Mutating a minibinder against a phosphoribosyltransferase domain-containing protein

The surface this binder covers is made of a strand, a neighboring helix and nearby loops on a phosphoribosyltransferase domain-containing protein from Acidobacteriota. The 68-residue minibinder pairs its fourth strand with the target's strand and lays its first helix across the target's helix and one of the loops.

Target sequence: MGEPRVVHSADEIRQRLTDVARLISQDYQGKKLILVGILKGAAFLLADLARLIEGPVDYEFVDVAVSHEDRGEMVHLTFATHIEVSGRHVLVLKDVCHSGVTENYLITHLSQQHPASIEVVALVDRPHLRSVNLHAKYAVFRDETDGYLVGYGLGLEWGQYTNRPELCVIERT

Starting binder: GIKRKTVEIFKKDEDGNLVKLGETYVFDVDPDDPDDLREFYSQVMRVASEVAPDEDDVYIRITDLDDQ

This is the structural model for those sequences.
Amino acid sequence: MGEPRVVHSADEIRQRLTDVARLISQDYQGKKLILVGILKGAAFLLADLARLIEGPVDYEFVDVAVSHEDRGEMVHLTFATHIEVSGRHVLVLKDVCHSGVTENYLITHLSQQHPASIEVVALVDRPHLRSVNLHAKYAVFRDETDGYLVGYGLGLEWGQYTNRPELCVIERT
Amino acid sequence: GIKRKTVEIFKKDEDGNLVKLGETYVFDVDPDDPDDLREFYSQVMRVASEVAPDEDDVYIRITDLDDQ
Repeated sequence: MGEPRVVHSADEIRQRLTDVARLISQDYQGKKLILVGILKGAAFLLADLARLIEGPVDYEFVDVAVSHEDRGEMVHLTFATHIEVSGRHVLVLKDVCHSGVTENYLITHLSQQHPASIEVVALVDRPHLRSVNLHAKYAVFRDETDGYLVGYGLGLEWGQYTNRPELCVIERT
Repeated sequence: GIKRKTVEIFKKDEDGNLVKLGETYVFDVDPDDPDDLREFYSQVMRVASEVAPDEDDVYIRITDLDDQ
């Protein structure tokens, strides 16, 4: 495991979050907005973004995980509380949006309550890695890399690098 | 190409064992078509919501049948 290499400084993240929050504030002015963060990777993003968006902002968290098995996959969904989104405008927050599968599961689940709208916000959007036809309406960063990201809420085992204020790439081989 | 998949829904009991909910569902999906794949995963979630509407901890097993 190599040393983390900084790819986005803390100042760059703050500036980009401010820009994204301004766009969200404009787009959702006067609307009932709820942020739904996919645990654990979106926790820092949600905390910072909620504090930057103008106007009332509600929030909740959900855990959706997908793991591979010998002949397929296992999906595990955990809802800490009932998330009420009927008639609200929903932003689903993801740390790294690559396949889009986790996001699609959550979007489908929440859509059963008939929210007024539902869109995706990514900390890092990697559209070249998509498996499903899904678009992130907002992204703090978009890139064409495959590197493993740590920092800003993204960590290794035992929380290593999770609390670094920047985004870093780490080589796993 | 079109693949056949089964879908099974579970919850965990107090001992950590998976308990099947509902039926085994069968879907045909083209995993190389992003629209078809999105609709497949959406249908999977709709089924899970129907058979486990009050469960806050749900497991979904998707198994490839045309893996020959």

All structures and outcomes here are computed rather than measured. Each step makes one mutation in the current lead, the best binder so far, and is judged against it.

Binder Arg38 hydrogen-bonds to target Asn104 and the backbone of Asn133, and rests against Val132. Does R38E improve binding, or is it a liability? Neither: it is predicted to be neutral, and is not kept. Glutamate retains the Val132 and Asn133 contacts but loses the bonds to Asn104, which suggests that a positive charge is not essential here.

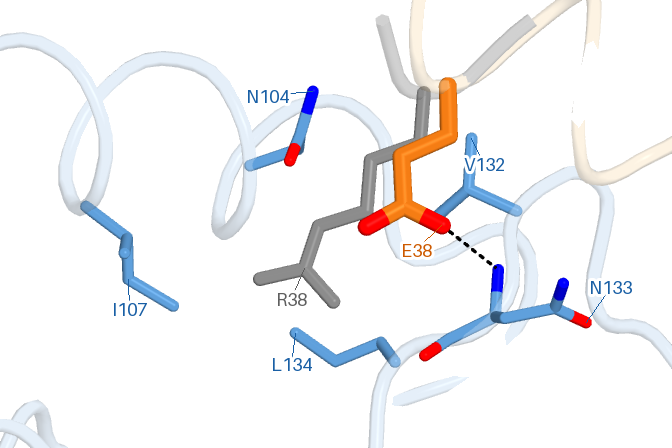
R38E, with the old side chain in gray, the new one in orange, and target residues including Asn104, Val132 and Asn133 in blue. Dashes in these pictures mark polar contacts in a single prediction; some don't hold up in repeat predictions, and the text doesn't count them.

Binder Pro34 lies against target Val132 and Asn133, sharing a backbone hydrogen bond with the latter. How does P34V alter the interaction? Modelled binding is essentially unaltered, so proline stays. Valine preserves these contacts and adds target Ser131, apparently to little effect.

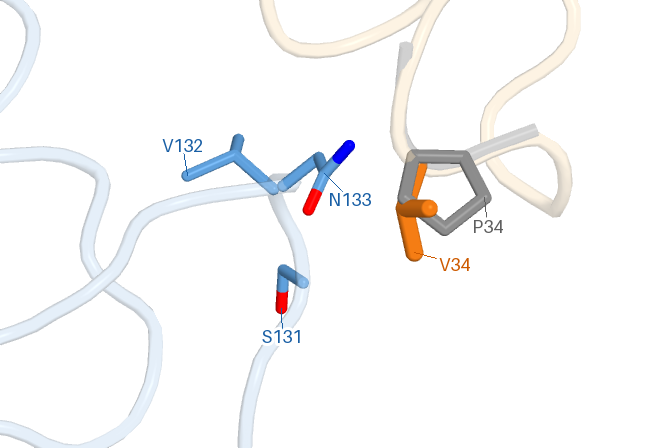
P34V beside target Ser131, Val132 and Asn133.

Binder Ser42 hydrogen-bonds to target Asn104 and Thr108 and sits snugly against the threonine. What is the verdict on S42L? Unfavorable: predicted binding is weaker, and serine stays. Leucine still touches Thr108 but has no hydroxyl to make the bonds. Its bulk may also displace the helix, since binder Arg38 loses target Val132 and binder Val44 loses target Tyr105.

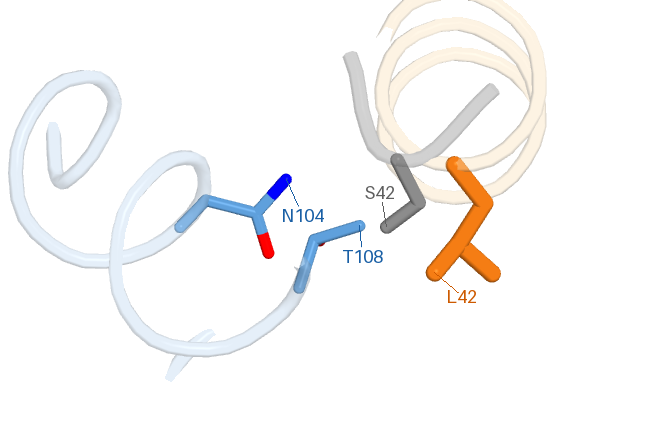
S42L facing target Asn104 and Thr108.

Binder Arg38 links target Asn104 to the loop carrying Val132 and Asn133. Is R38Q worth synthesizing if the goal is tighter binding? Likely so, by the prediction, and it becomes the current lead. Glutamine keeps the hydrogen bonds and the Val132 contact and also settles against Asn133, although binder Tyr59 parts from target Met74. A compact amide may fit better than arginine while preserving the Asn104 bonds that glutamate loses.

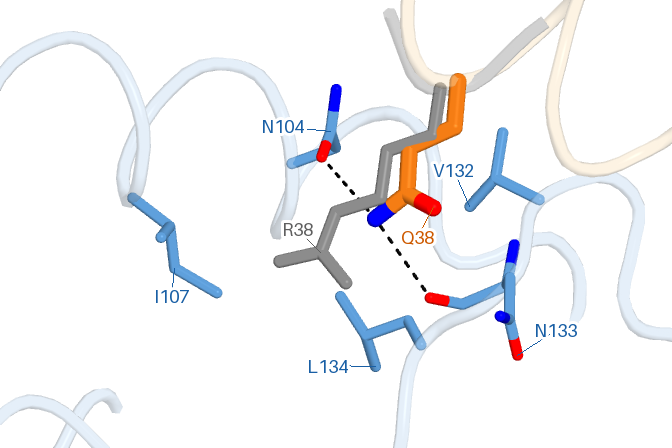
R38Q among target Asn104, Val132 and Asn133.

In this lead, binder Ser42 still hydrogen-bonds to target Asn104 and Thr108. Can S42N be regarded as beneficial? No, it is computed to be detrimental and is dropped. Asparagine bonds to both partners, but binder Gln38 loses its backbone bond to Asn104 and binder Met45 loses target Leu77. Taken with the leucine result, this suggests that the site needs a small residue, and polarity alone is not enough.

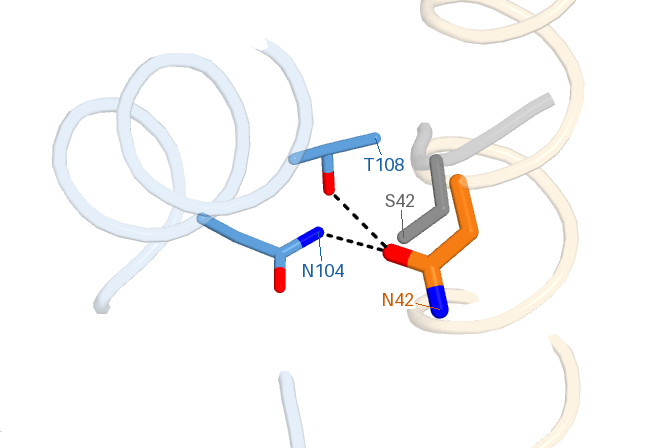
S42N facing target Asn104 and Thr108.

Binder Phe27, on the third strand, has no consistent contact with the target. Is it true that F27Y would impair recognition? True, in the prediction, so phenylalanine remains. Tyrosine makes no lasting contact either, and binder Thr63 loses touch with target Arg71. The contacts do not readily explain this result.

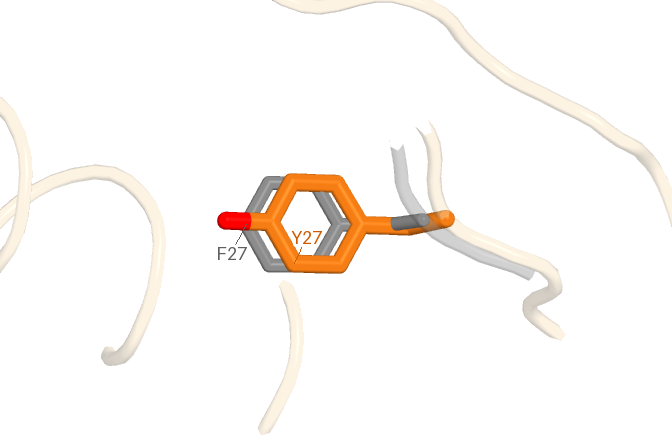
F27Y, with no target residue near enough to be drawn.

Binder Leu37 nestles against target Ser131 and Val132. Does L37Y improve binding, or is it a liability? It is a large predicted liability and is discarded. Tyrosine finds no stable partner, and neighboring binder Gln38 loses target Asn104 and Val132, although binder Tyr59 regains target Met74. The ring probably fits poorly beside the loop and unsettles this end of the helix.

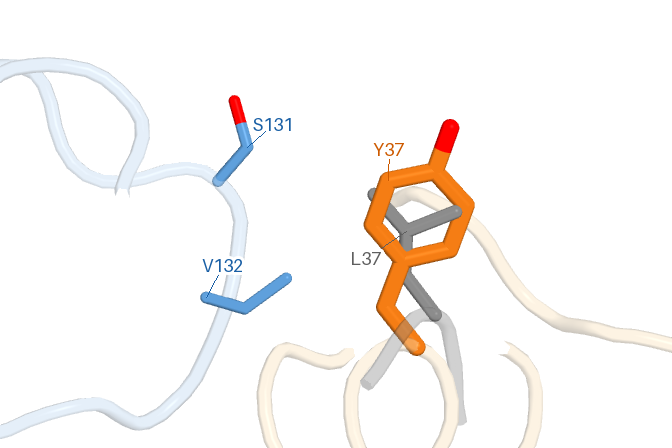
L37Y beside target Ser131 and Val132.

Binder Tyr41 presses against target Val101, Tyr105 and Val132 and hydrogen-bonds to Glu73. How does Y41W change the interaction? The modelled interaction is greatly diminished, so tyrosine stays. Tryptophan retains only Val101 and Tyr105, and binder Gln38 and Ser42 both lose their bonds to target Asn104. New contacts from binder Asp56 to target His82 and binder Arg61 to target Glu69 do not compensate. The larger ring may lever the helix out of place.

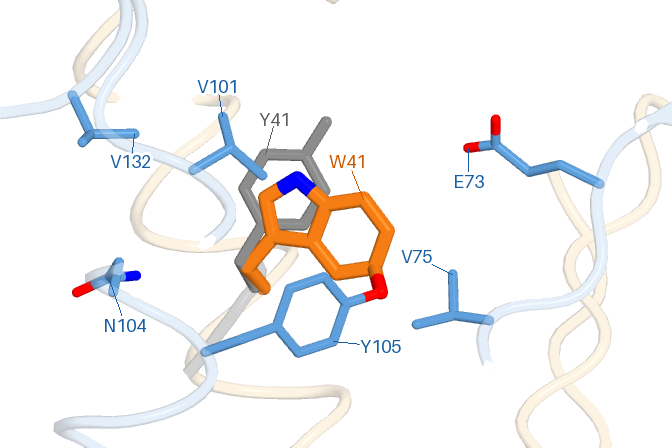
Y41W among target Glu73, Val101, Asn104, Tyr105 and Val132.

Binder Val44 leans on target Tyr105. Is V44N worth making for tighter binding? Probably yes: predicted binding improves, and it joins R38Q in the current lead. Asparagine only grazes Tyr105, but binder Ile60 now reaches that ring, while binder Ser42 and Tyr59 close against target Thr108 and Met74, respectively. The benefit may therefore come from the surrounding interface settling more closely.

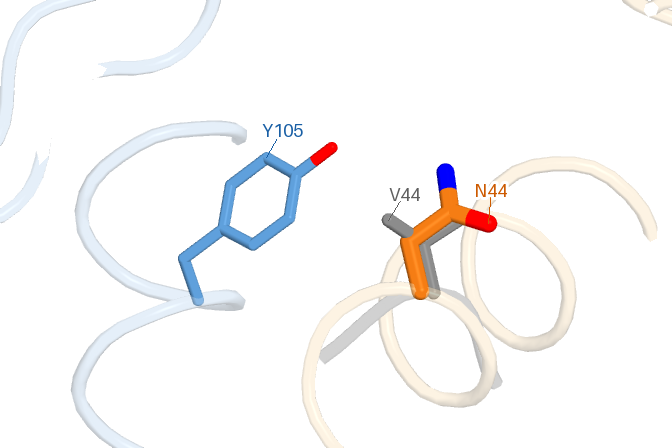
V44N beside target Tyr105.

Binder Ser49 hydrogen-bonds to target Gln112. Can S49D be considered beneficial for engaging the target? Yes, it is predicted to help, and it is carried forward. Aspartate lies against both target His109 and Gln112 and hydrogen-bonds to each. Its carboxylate reaches farther than a serine hydroxyl, which plausibly lets it bridge these donors.

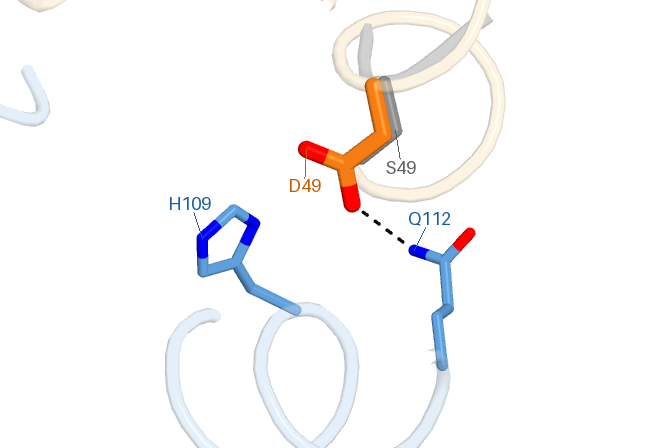
S49D facing target His109 and Gln112.

Binder Asp64 touches target Arg71 and pairs with its backbone. Is it true that D64E would impair recognition? Not true: computed recognition holds steady, and the lead is unchanged. Glutamate loses the close packing but keeps the backbone bond, which may be what matters here.

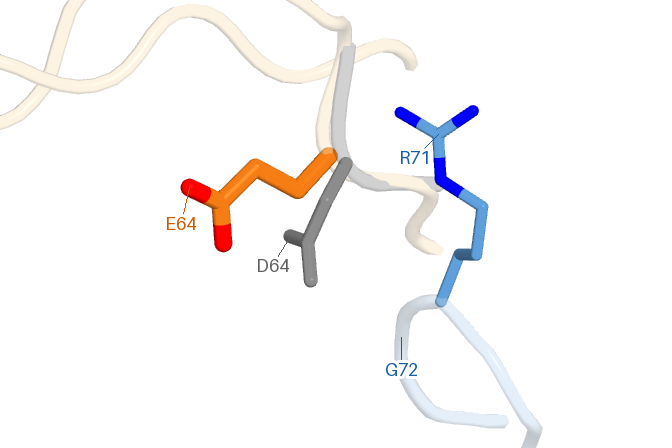
D64E beside target Arg71 and Gly72.

In the current lead, binder Tyr41 contacts target Val101, Tyr105 and Val132, without its earlier bond to Glu73. Is Y41L an improvement or a liability? Neither, according to the prediction, so tyrosine is retained. Leucine keeps Val101 and Tyr105 but not Val132, and binder Ile62 no longer packs against Glu73. Tryptophan keeps the same partners yet fares far worse, so excess bulk seems more costly than losing the ring.

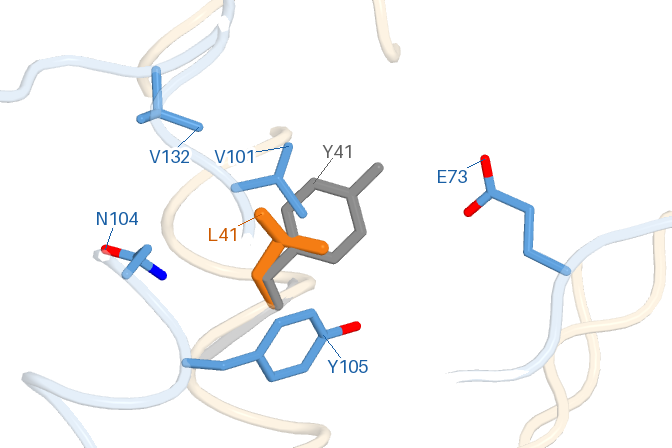
Y41L among target Glu73, Val101, Tyr105 and Val132.

Binder Asp57 hydrogen-bonds to target His76 and Thr78 and rests on the histidine. What does D57E do to the interaction? It leaves predicted binding about the same and is not adopted. Glutamate holds His76 but loses Thr78, while binder Ile60 gains packing against target Val75, perhaps an even trade.

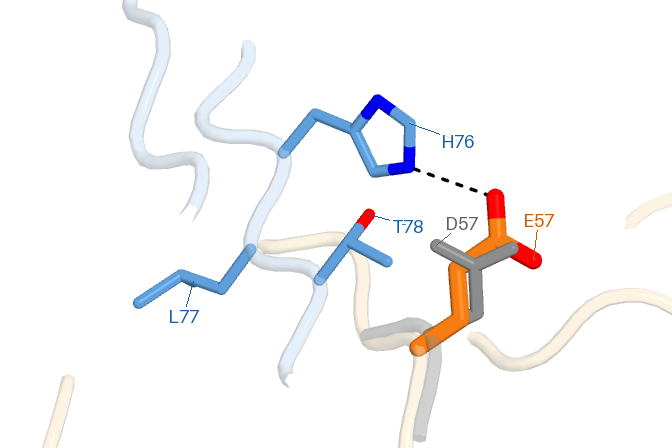
D57E alongside target His76, Leu77 and Thr78.

Binder Val58 pairs with the backbone of target Leu77. What is the verdict on V58Y? Indifferent: no real change in binding is expected, and valine stays. Tyrosine keeps the pairing and lies against target Leu77 and Phe79. Binder Asp56 also closes on Phe79, but binder Asp57 loses its bond to target Thr78, possibly offsetting the gains.

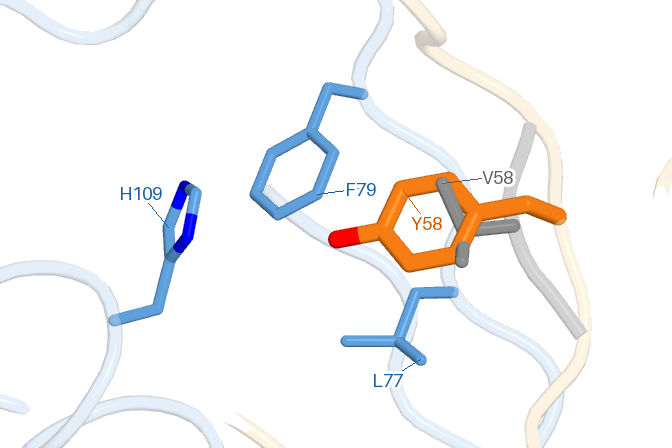
V58Y near target Leu77, Phe79 and His109.

Binder Asp56, in a loop, shares a backbone hydrogen bond with target Phe79. Is D56Y worth synthesizing for tighter binding? Probably not: modelled binding looks unchanged, and the mutation is left out. Tyrosine keeps the bond and adds contact with target Phe79 and Thr81, so the backbone again seems to count for more than the side chain.

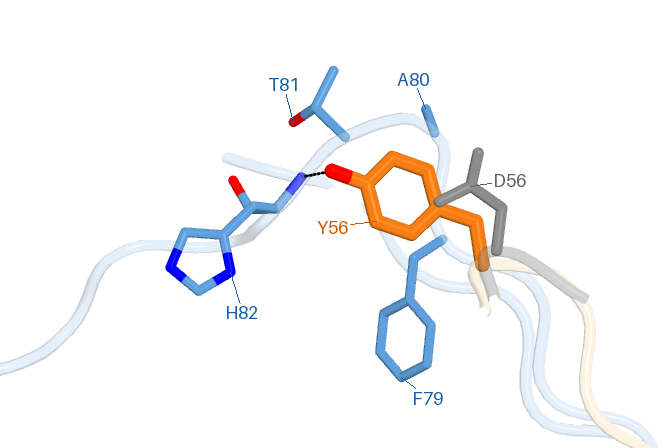
D56Y near target Phe79, Thr81 and His82.

The best design overall is R38Q+V44N+S49D, which has a confidently modelled interface and is predicted to bind far better than the starting binder.

Final binder: GIKRKTVEIFKKDEDGNLVKLGETYVFDVDPDDPDDLQEFYSQNMRVADEVAPDEDDVYIRITDLDDQ

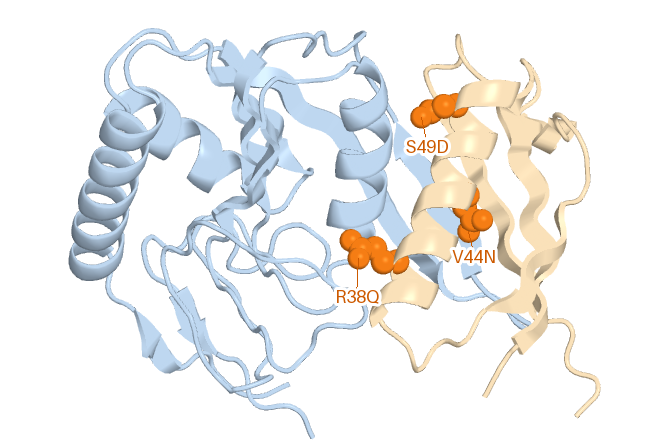
The final complex, with the target in pale blue, the binder in pale orange and the side chains of R38Q+V44N+S49D as orange spheres.

The predictions favor a binder that pairs backbone to backbone with this target, joining binder positions 56, 58, 60, 62 and 64 to target Phe79, Leu77, Val75, Glu73 and Arg71, respectively. Binder Tyr59 covers target Met74 and His76, and binder Arg61 forms a salt bridge with target Glu69, though neither binder residue is varied here. The larger side chains tried at 56, 57, 58 and 64 bring no predicted gain.

On the binder's helix, the predictions favor leucine at 37 against the target loop, and tyrosine or leucine at 41 over target Val101 and Tyr105, with the untested binder Met45 extending the nonpolar patch. Around that patch they favor polar residues: glutamine at 38 for target Asn104 and Asn133, a small serine at 42 for target Asn104 and Thr108, asparagine rather than valine at 44, and aspartate at 49 for target His109 and Gln112. They disfavor tyrosine at binder position 27, leucine or asparagine at 42 and, most strongly, tyrosine at 37 or tryptophan at 41.